Client: A tyrosine sits on a loop within the binding site of my target, a DUF7673 domain-containing protein from Acetobacteraceae. What does the surface around it want from a 67-residue minibinder?

The target sequence is: MNEEAQKSLSNLISLSYGNDKYQICIKDFLLSWWDEVTFGIFDMHRLSCLDDEKRKDISNVFSYLCLTGFIYPSQSTPYFEKLERLANWEWENREELRTGEHIYG

The starting binder is: MKKPTPEEARAIYAKIQRARGYLLGEPEDRTPENIAKGKRLAAELEAEMADYSFPQYEAFRRELERL

Backbone model:
């Protein structure tokens, strides 16, 4: 992942820890890449709720994903662990994930 | 087929995601050592999931078939 995309990804991850509308939007974008089966698909129309700076960060990360054919985060990268921690945080934040209702299908 | 308990699902899910990180990432990060780690996790998952219905594992298995 290029330096610009990594900076954008790091910023987006840090912003995702919370339940404000913009935080949920960013978090859903990231976690749909991480595991859409668990966290759902992302509706791109929700990007309208973000300011220009946040949309630019998403654009940088999405461009990387498009150019790589939606490659998965490598285990060896610093952002794998950051995404894993965000996913674990969200897992504890959503009741349906804690009970297994969403995961079971 | 059985469904995992919430605790089982969490452990299985964590193992799936780590295996994806070893096997499905950047080509430069798919070293022989990392591939071996990912394949070991995939083999453990195959054994553990034999009697289970778990959509996350089914998705992972399909990803591996495309490699």
């Amino acid at each position: 992942m290029n330096e610009e995309a990594q900076k954008s990804l790091s910023n987006l991850i840090s912003l995702s820890y919370g339940n404000d509308k913009y935080q949920i939007c960013i978090k859903d974008f990231l976690l749909s890449w991480w595991d859409e089966v668990t966290f759902g698909i992302f509706d791109m129309h929700r990007l309208s709720c973000l300011d220009d700076e946040k949309r630019k960060d998403i654009s940088n990360v999405f461009s990387y994903l498009c150019l790589t054919g939606f490659i998965y985060p490598s285990q060896s990268t610093p952002y794998f662990e950051k995404l894993e921690r965000l996913a674990n945080w969200e897992w504890e934040n959503r009741e349906e994930l804690r009970t297994g209702e969403h995961i079971y299908g | 087929m059985k469904k995992p308990t919430p605790e089982e699902a969490r452990a299985i899910y964590a193992k799936i995601q780590r295996a994806r990180g070893y096997l499905l990432g950047e080509p430069e990060d798919r070293t022989p050592e990392n591939i071996a780690k990912g394949k070991r996790l995939a083999a453990e998952l195959e054994a553990e999931m034999a009697d289970y219905s778990f959509p996350q594992y089914e998705a992972f298995r399909r990803e591996l078939e495309r490699l």

Consultant: We can compare each variant with the running best, beginning with that binder. Every gain, loss or tie I describe, like every structure, is computed rather than measured.

Client: What does p.Gln56Glu do, in the binder's third helix?

Consultant: It ranks lower. Binder Gln56 rests against target Val37 and hydrogen-bonds to Thr38. The glutamate gives up those contacts and lies beside target Asp35, so repulsion between like charges is a likely cause. Binder Arg20 also loses its hydrogen bond to the backbone of target Trp34.

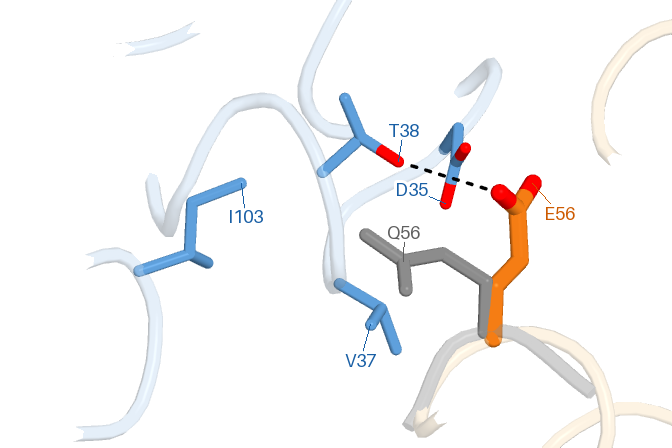
The p.Gln56Glu substitution, with the old side chain gray, the new one orange, and target Asp35, Val37, Thr38 and Ile103 blue. Here and below, any dashes link polar atoms that lie close in one sampled model; only those that persist from model to model count as bonds in the text.

Client: And p.Tyr22Arg, in the first helix?

Consultant: Predicted affinity decreases. The arginine lies against target Gln75, as the tyrosine does, and adds a hydrogen bond to it. Elsewhere, binder Gln17 loses its bond to target Tyr72, and binder Arg20 trades the target's Trp34 backbone for a salt bridge with Asp35. The new polar contacts apparently do not repay what is lost.

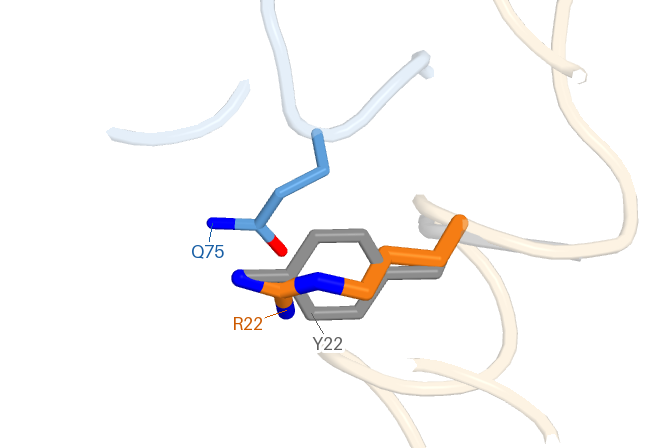
The p.Tyr22Arg substitution beside target Gln75.

Client: How about p.Lys3Arg, in the binder's opening loop?

Consultant: It ranks about level. Either long, positive side chain leans on target Tyr104, and the starting design remains the running best.

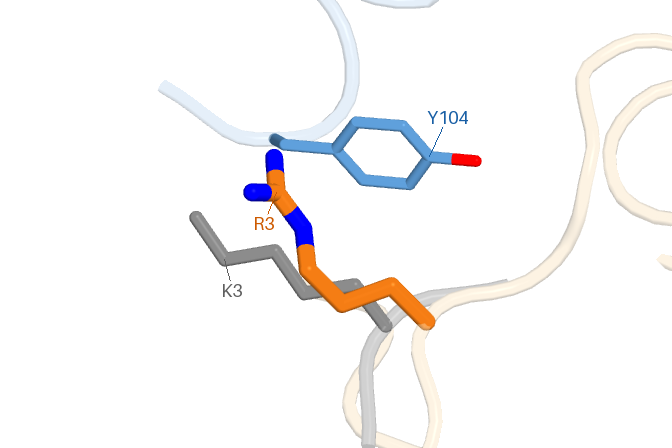
The p.Lys3Arg substitution beside target Tyr104.

Client: What if p.Gly21Glu, in the first helix, comes with p.Pro27Phe in the following loop?

Consultant: That variant underperforms badly in silico. Beforehand, binder Gly21 makes a backbone-to-backbone hydrogen bond with target Gln75, and binder Pro27 only grazes target Ile71. The variant cannot be placed reliably, so its contacts are unknown. A side chain at position 21 may obstruct the close approach that glycine allows, but either substitution could be responsible.

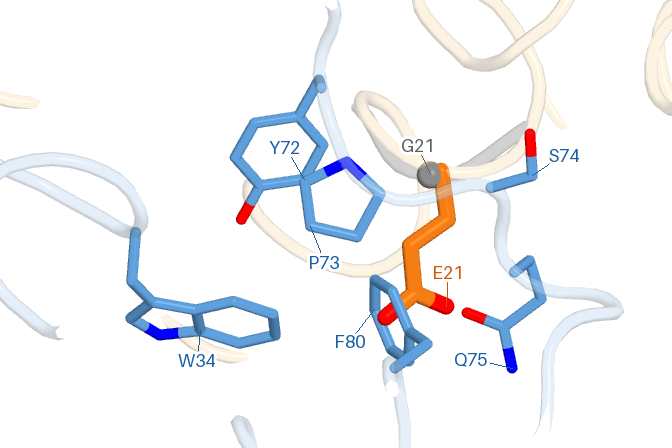
The p.Gly21Glu substitution, laid onto the earlier design's pose, near target Trp34, Tyr72, Gln75 and Phe80.

Client: And the loop substitutions p.Lys3Phe and p.Leu24Ile together?

Consultant: They come out behind in the prediction. In the running best, Lys3 touches target Tyr104, and Leu24 pairs its backbone with that of target Tyr72. Isoleucine branches nearer the backbone and might disturb that pairing, but there is no dependable model of this complex, and the substitutions cannot be separated.

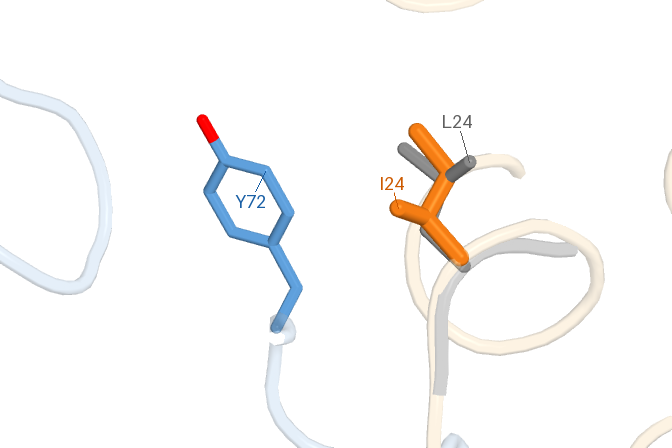
The p.Leu24Ile substitution with target Tyr72.

Client: What does p.Gly21Met do alone?

Consultant: It gives a poorer predicted binder. Methionine touches target Gln75 and Phe80, but the glycine's backbone bond to Gln75 disappears. Binder Gln17 and Arg20 also lose their bonds to the target's Trp34 backbone, and Gln17 its bond to target Tyr72. The added bulk probably props the helix away from the surface.

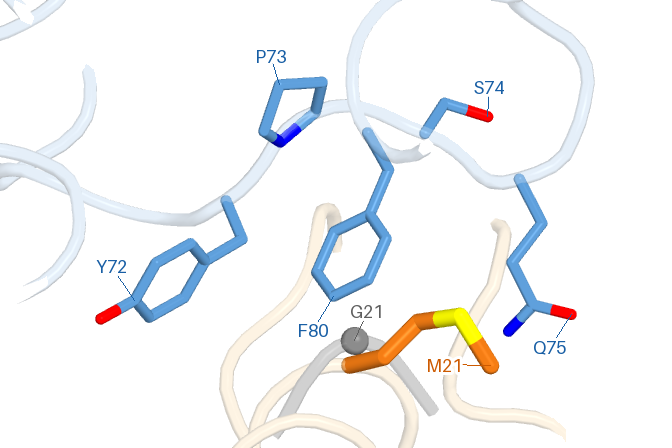
The p.Gly21Met substitution among target Tyr72, Pro73, Ser74, Gln75 and Phe80.

Client: What about p.Asp29Asn, in the loop after the first helix?

Consultant: Predicted affinity is essentially unchanged, and the substitution is not kept. Asparagine preserves the aspartate's hydrogen bonds to target Ser74 and Ser76, suggesting that these hydroxyls need a polar partner more than a charge. Nearby, binder Glu26 gains a bond to target Tyr79, while binder Leu24 loses its backbone bond to target Tyr72.

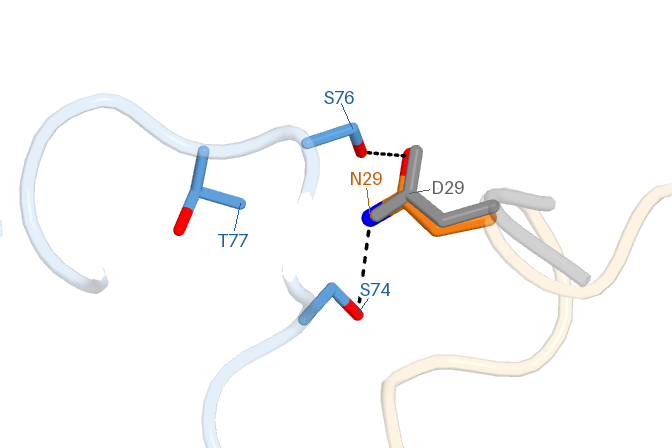
The p.Asp29Asn substitution with target Ser74, Ser76 and Thr77.

Client: And p.Pro4Leu in the opening loop, with p.Arg18Gln in the first helix?

Consultant: The ranking hardly moves, so the start stays the running best. Leucine keeps the proline's backbone bond and contact with target Tyr104. Binder Gln18 hydrogen-bonds to target Gln75 and Glu84, where the arginine only skims Gln75 and Phe80. Losses elsewhere, including the bond from binder Gln17 to target Tyr72, may cancel that gain.

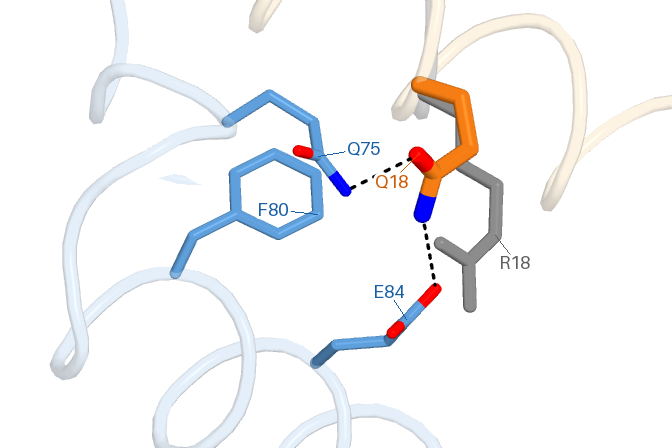
The p.Arg18Gln substitution with target Gln75, Phe80 and Glu84.

Client: How does p.Ala14Gln fare, in the middle of the first helix?

Consultant: It outperforms the start by a wide margin in silico and becomes the running best. The alanine has no stable contact with the target, and the glutamine merely brushes target Glu84. Binder Gln17 now touches target Asp35 and binder Pro55 reaches target Val37, while binder Arg10 leaves target Trp91. These small shifts do not explain so large a gain.

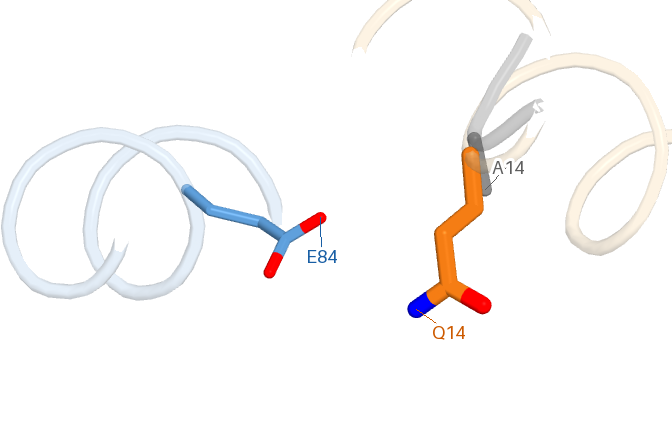
The p.Ala14Gln substitution near target Glu84.

Client: With Gln14 in place, what about p.Tyr22Ala plus the loop substitution p.Gly25Asp?

Consultant: Predicted affinity decreases sharply. Alanine loses the tyrosine's contact with target Gln75. Binder Asp25 hydrogen-bonds to target Ser74, which the glycine only grazes, but binder Tyr13 loses a bond to target Asp35 and binder Gln17 one to target Tyr72. The cost could lie in the missing ring, the loss of glycine's flexibility, or both.

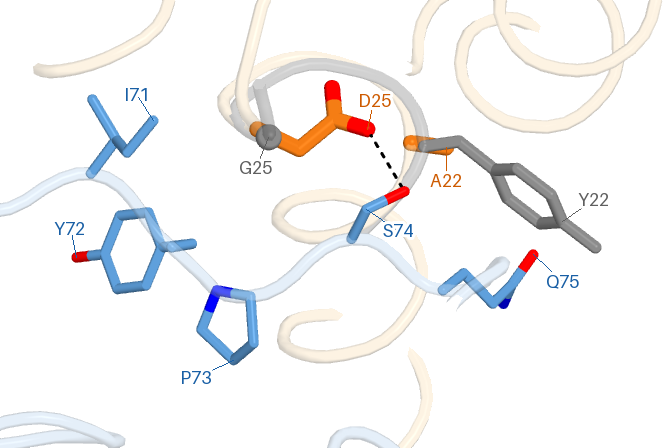
The p.Gly25Asp and p.Tyr22Ala substitutions along target Ile71 through Gln75.

Client: And p.Ala59Gln, in the third helix?

Consultant: This variant ranks lower. Glutamine settles against target Val37, which the alanine scarcely reaches, and binder Gln14 gains a hydrogen bond to target Asn88. The contacts offer no clear reason for the decline.

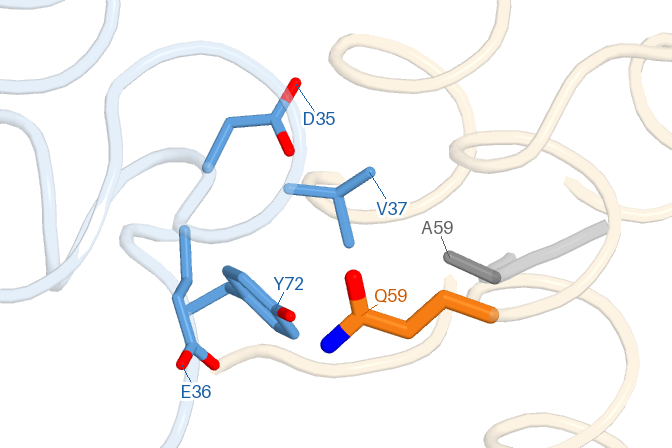
The p.Ala59Gln substitution with target Asp35, Glu36, Val37 and Tyr72.

Client: What happens with p.Arg18Lys?

Consultant: It comes out far behind in the prediction. In the running best, Arg18 lies against target Phe80 and forms a salt bridge with Glu84. Lysine keeps the bridge but loses the ring contact, and binder Tyr13 and Gln17 loosen their hold on target Asp35. Charge alone seems insufficient here, as arginine's flat guanidinium group may suit an aromatic neighbor better.

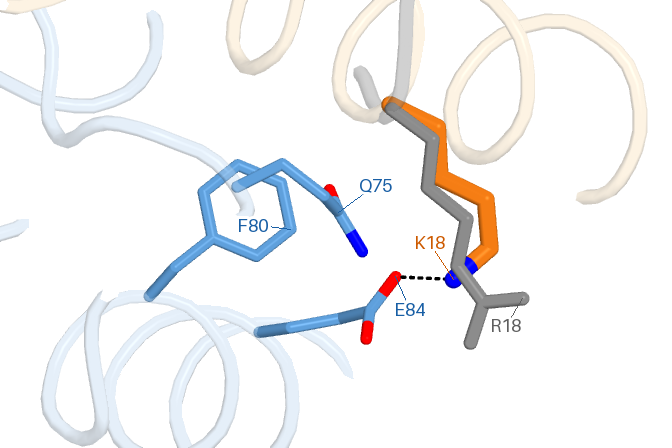
The p.Arg18Lys substitution with target Gln75, Phe80 and Glu84.

Client: What about p.Tyr13Met with p.Gln17Asn, a turn apart on the first helix?

Consultant: Predicted affinity increases, and both join Gln14 in the running best. Binder Met13 still touches target Asp35, and binder Asn17 target Trp34, but the old side chains' hydrogen bonds to target Trp34, Asp35 and Tyr72 are gone. Target Trp91 loses the tyrosine and meets binder Ala9 and Arg10 instead. Smaller side chains may let the helix seat better, though this variant cannot apportion the credit.

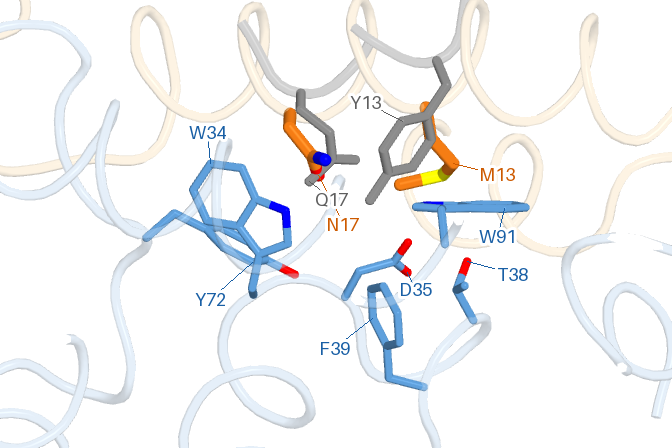
The p.Tyr13Met and p.Gln17Asn substitutions with target Trp34, Asp35, Tyr72 and Trp91.

Client: From there, how do p.Pro4Phe and the first-helix substitution p.Arg20Ile do?

Consultant: They make a much poorer predicted binder. Position 4 still touches target Tyr104, and position 20 target Tyr72. However, binder Ala9 leaves target Trp91, and binder Glu63 loses its hydrogen bond to Tyr72. The harm may be indirect, and I cannot assign it to either substitution.

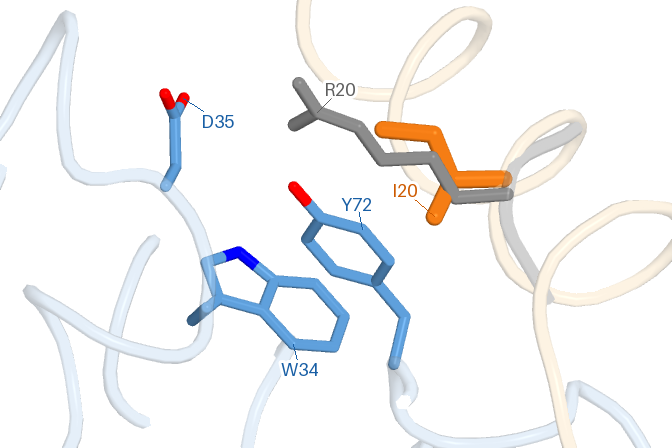
The p.Arg20Ile substitution with target Trp34, Asp35 and Tyr72.

Client: And p.Arg20Ser by itself?

Consultant: It underperforms in silico. Serine also touches target Tyr72, but binder Arg10 loses its salt bridge with target Glu92, and binder Arg18 leaves target Phe80, although new hydrogen bonds form elsewhere. I infer that the long, charged Arg20 helps position the whole helix, which merely touching the ring does not achieve.

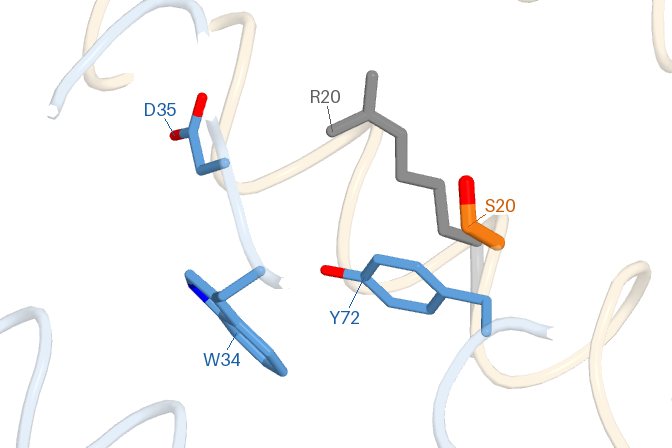
The p.Arg20Ser substitution with target Trp34, Asp35 and Tyr72.

Client: What if p.Met13Tyr restores the original residue there?

Consultant: The variant ranks lower. Tyrosine rests on target Thr38 and Trp91 in place of methionine's contact with Asp35, and does not recover its earlier hydrogen bonds. This isolates position 13: alongside binder Asn17, the predictions prefer methionine, perhaps because a flexible chain fits more easily than a rigid ring.

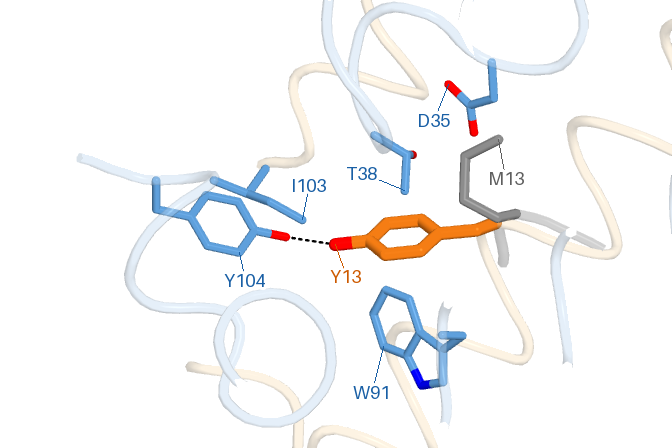
The p.Met13Tyr substitution with target Asp35, Thr38 and Trp91.

Client: How about p.Pro6Arg, at the start of the first helix?

Consultant: It comes out ahead in the prediction and is carried into the running best. Proline simply lies against target Arg98 and Thr99. Arginine forms a salt bridge with target Glu92, hydrogen-bonds to the backbone of Trp91, Leu97 and Arg98, and touches Ile103. Its reach and hydrogen-bond donors probably suit this cluster of carbonyls beside an acid.

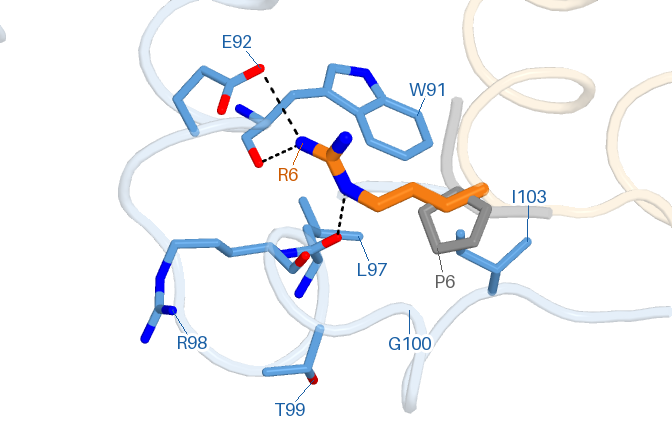
The p.Pro6Arg substitution with target Trp91, Glu92, Leu97, Arg98, Thr99 and Ile103.

Client: And p.Arg20Phe together with p.Asp29Tyr?

Consultant: That pair ranks far lower. Binder Phe20 still meets target Tyr72, but binder Glu63 loses its bond to that residue. Binder Tyr29 lies against target Ser74 and Thr77 without the aspartate's hydrogen bonds to Ser74 and Ser76. Either loss of polar contact could matter.

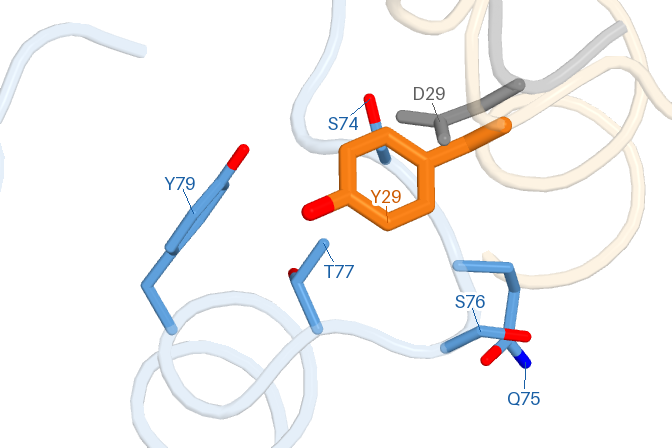
The p.Asp29Tyr substitution with target Ser74, Ser76, Thr77 and Tyr79.

Client: What about p.Gly21Ala with the loop substitution p.Glu26Asp?

Consultant: Predicted affinity decreases greatly. Alanine touches target Ser74, Gln75 and Phe80 but, like methionine, forfeits the backbone bond to Gln75. Binder Asp26 keeps its backbone bond to target Ser74, yet loses the glutamate's hydrogen bonds to Tyr64 and the Met1 backbone, and its contact with Ile71. One side chain seems too large and the other too short, though their effects are not separated.

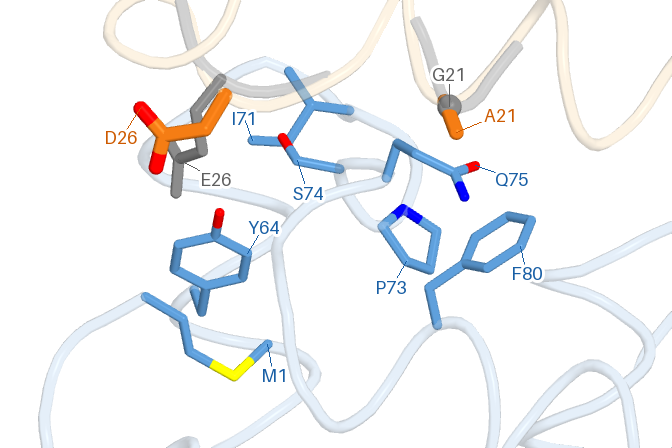
The p.Glu26Asp and p.Gly21Ala substitutions with target Met1, Tyr64, Ile71, Ser74, Gln75 and Phe80.

Client: Which design is best overall?

Consultant: The one carrying p.Pro6Arg, p.Tyr13Met, p.Ala14Gln and p.Gln17Asn. It ranks far higher than the start, and its interface is predicted with confidence.

Its sequence is: MKKPTREEARAIMQKINRARGYLLGEPEDRTPENIAKGKRLAAELEAEMADYSFPQYEAFRRELERL

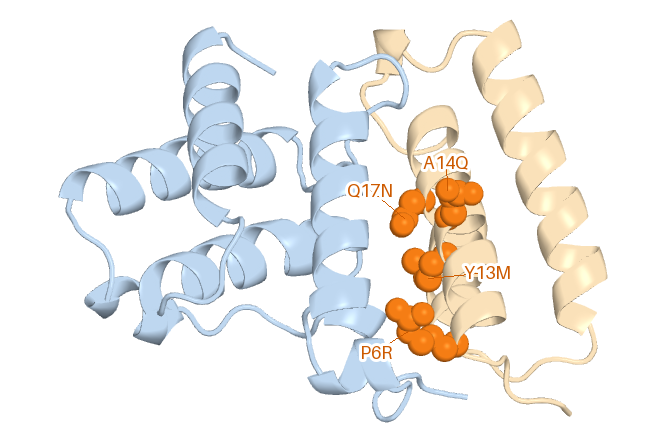
The whole final complex, with the target pale blue, the binder pale orange, and side chains that differ from the start as orange spheres.

Client: So what does this target want from a binder?

Consultant: The predictions favor an interface carried by the binder's first helix and the loop after it. On the helix, they favor arginines where the target offers acids or aromatic rings: Arg6 and Arg10 at target Glu92 and Trp91, Arg18 at target Glu84 and Phe80, and Arg20 at target Tyr72. They also favor binder Met13 with Asn17 against target Asp35 and Trp34, and glutamine at binder position 14, for unclear reasons.

Along the target's loop, the preferred binder keeps Gly21 for backbone pairing with target Gln75, Tyr22 beside it, and Leu24 against target Tyr72. Binder Glu26 reaches target Tyr64, and aspartate or asparagine at position 29 serves target Ser74 and Ser76. On the third helix, neutral Gln56 suits target Val37 and Thr38.

The predictions argue against a side chain at binder position 21, an acid at 56, lysine at 18, glutamine at 59, and replacing Arg20 or Tyr22. Added contacts alone are a poor guide, since several variants gain them and still rank lower.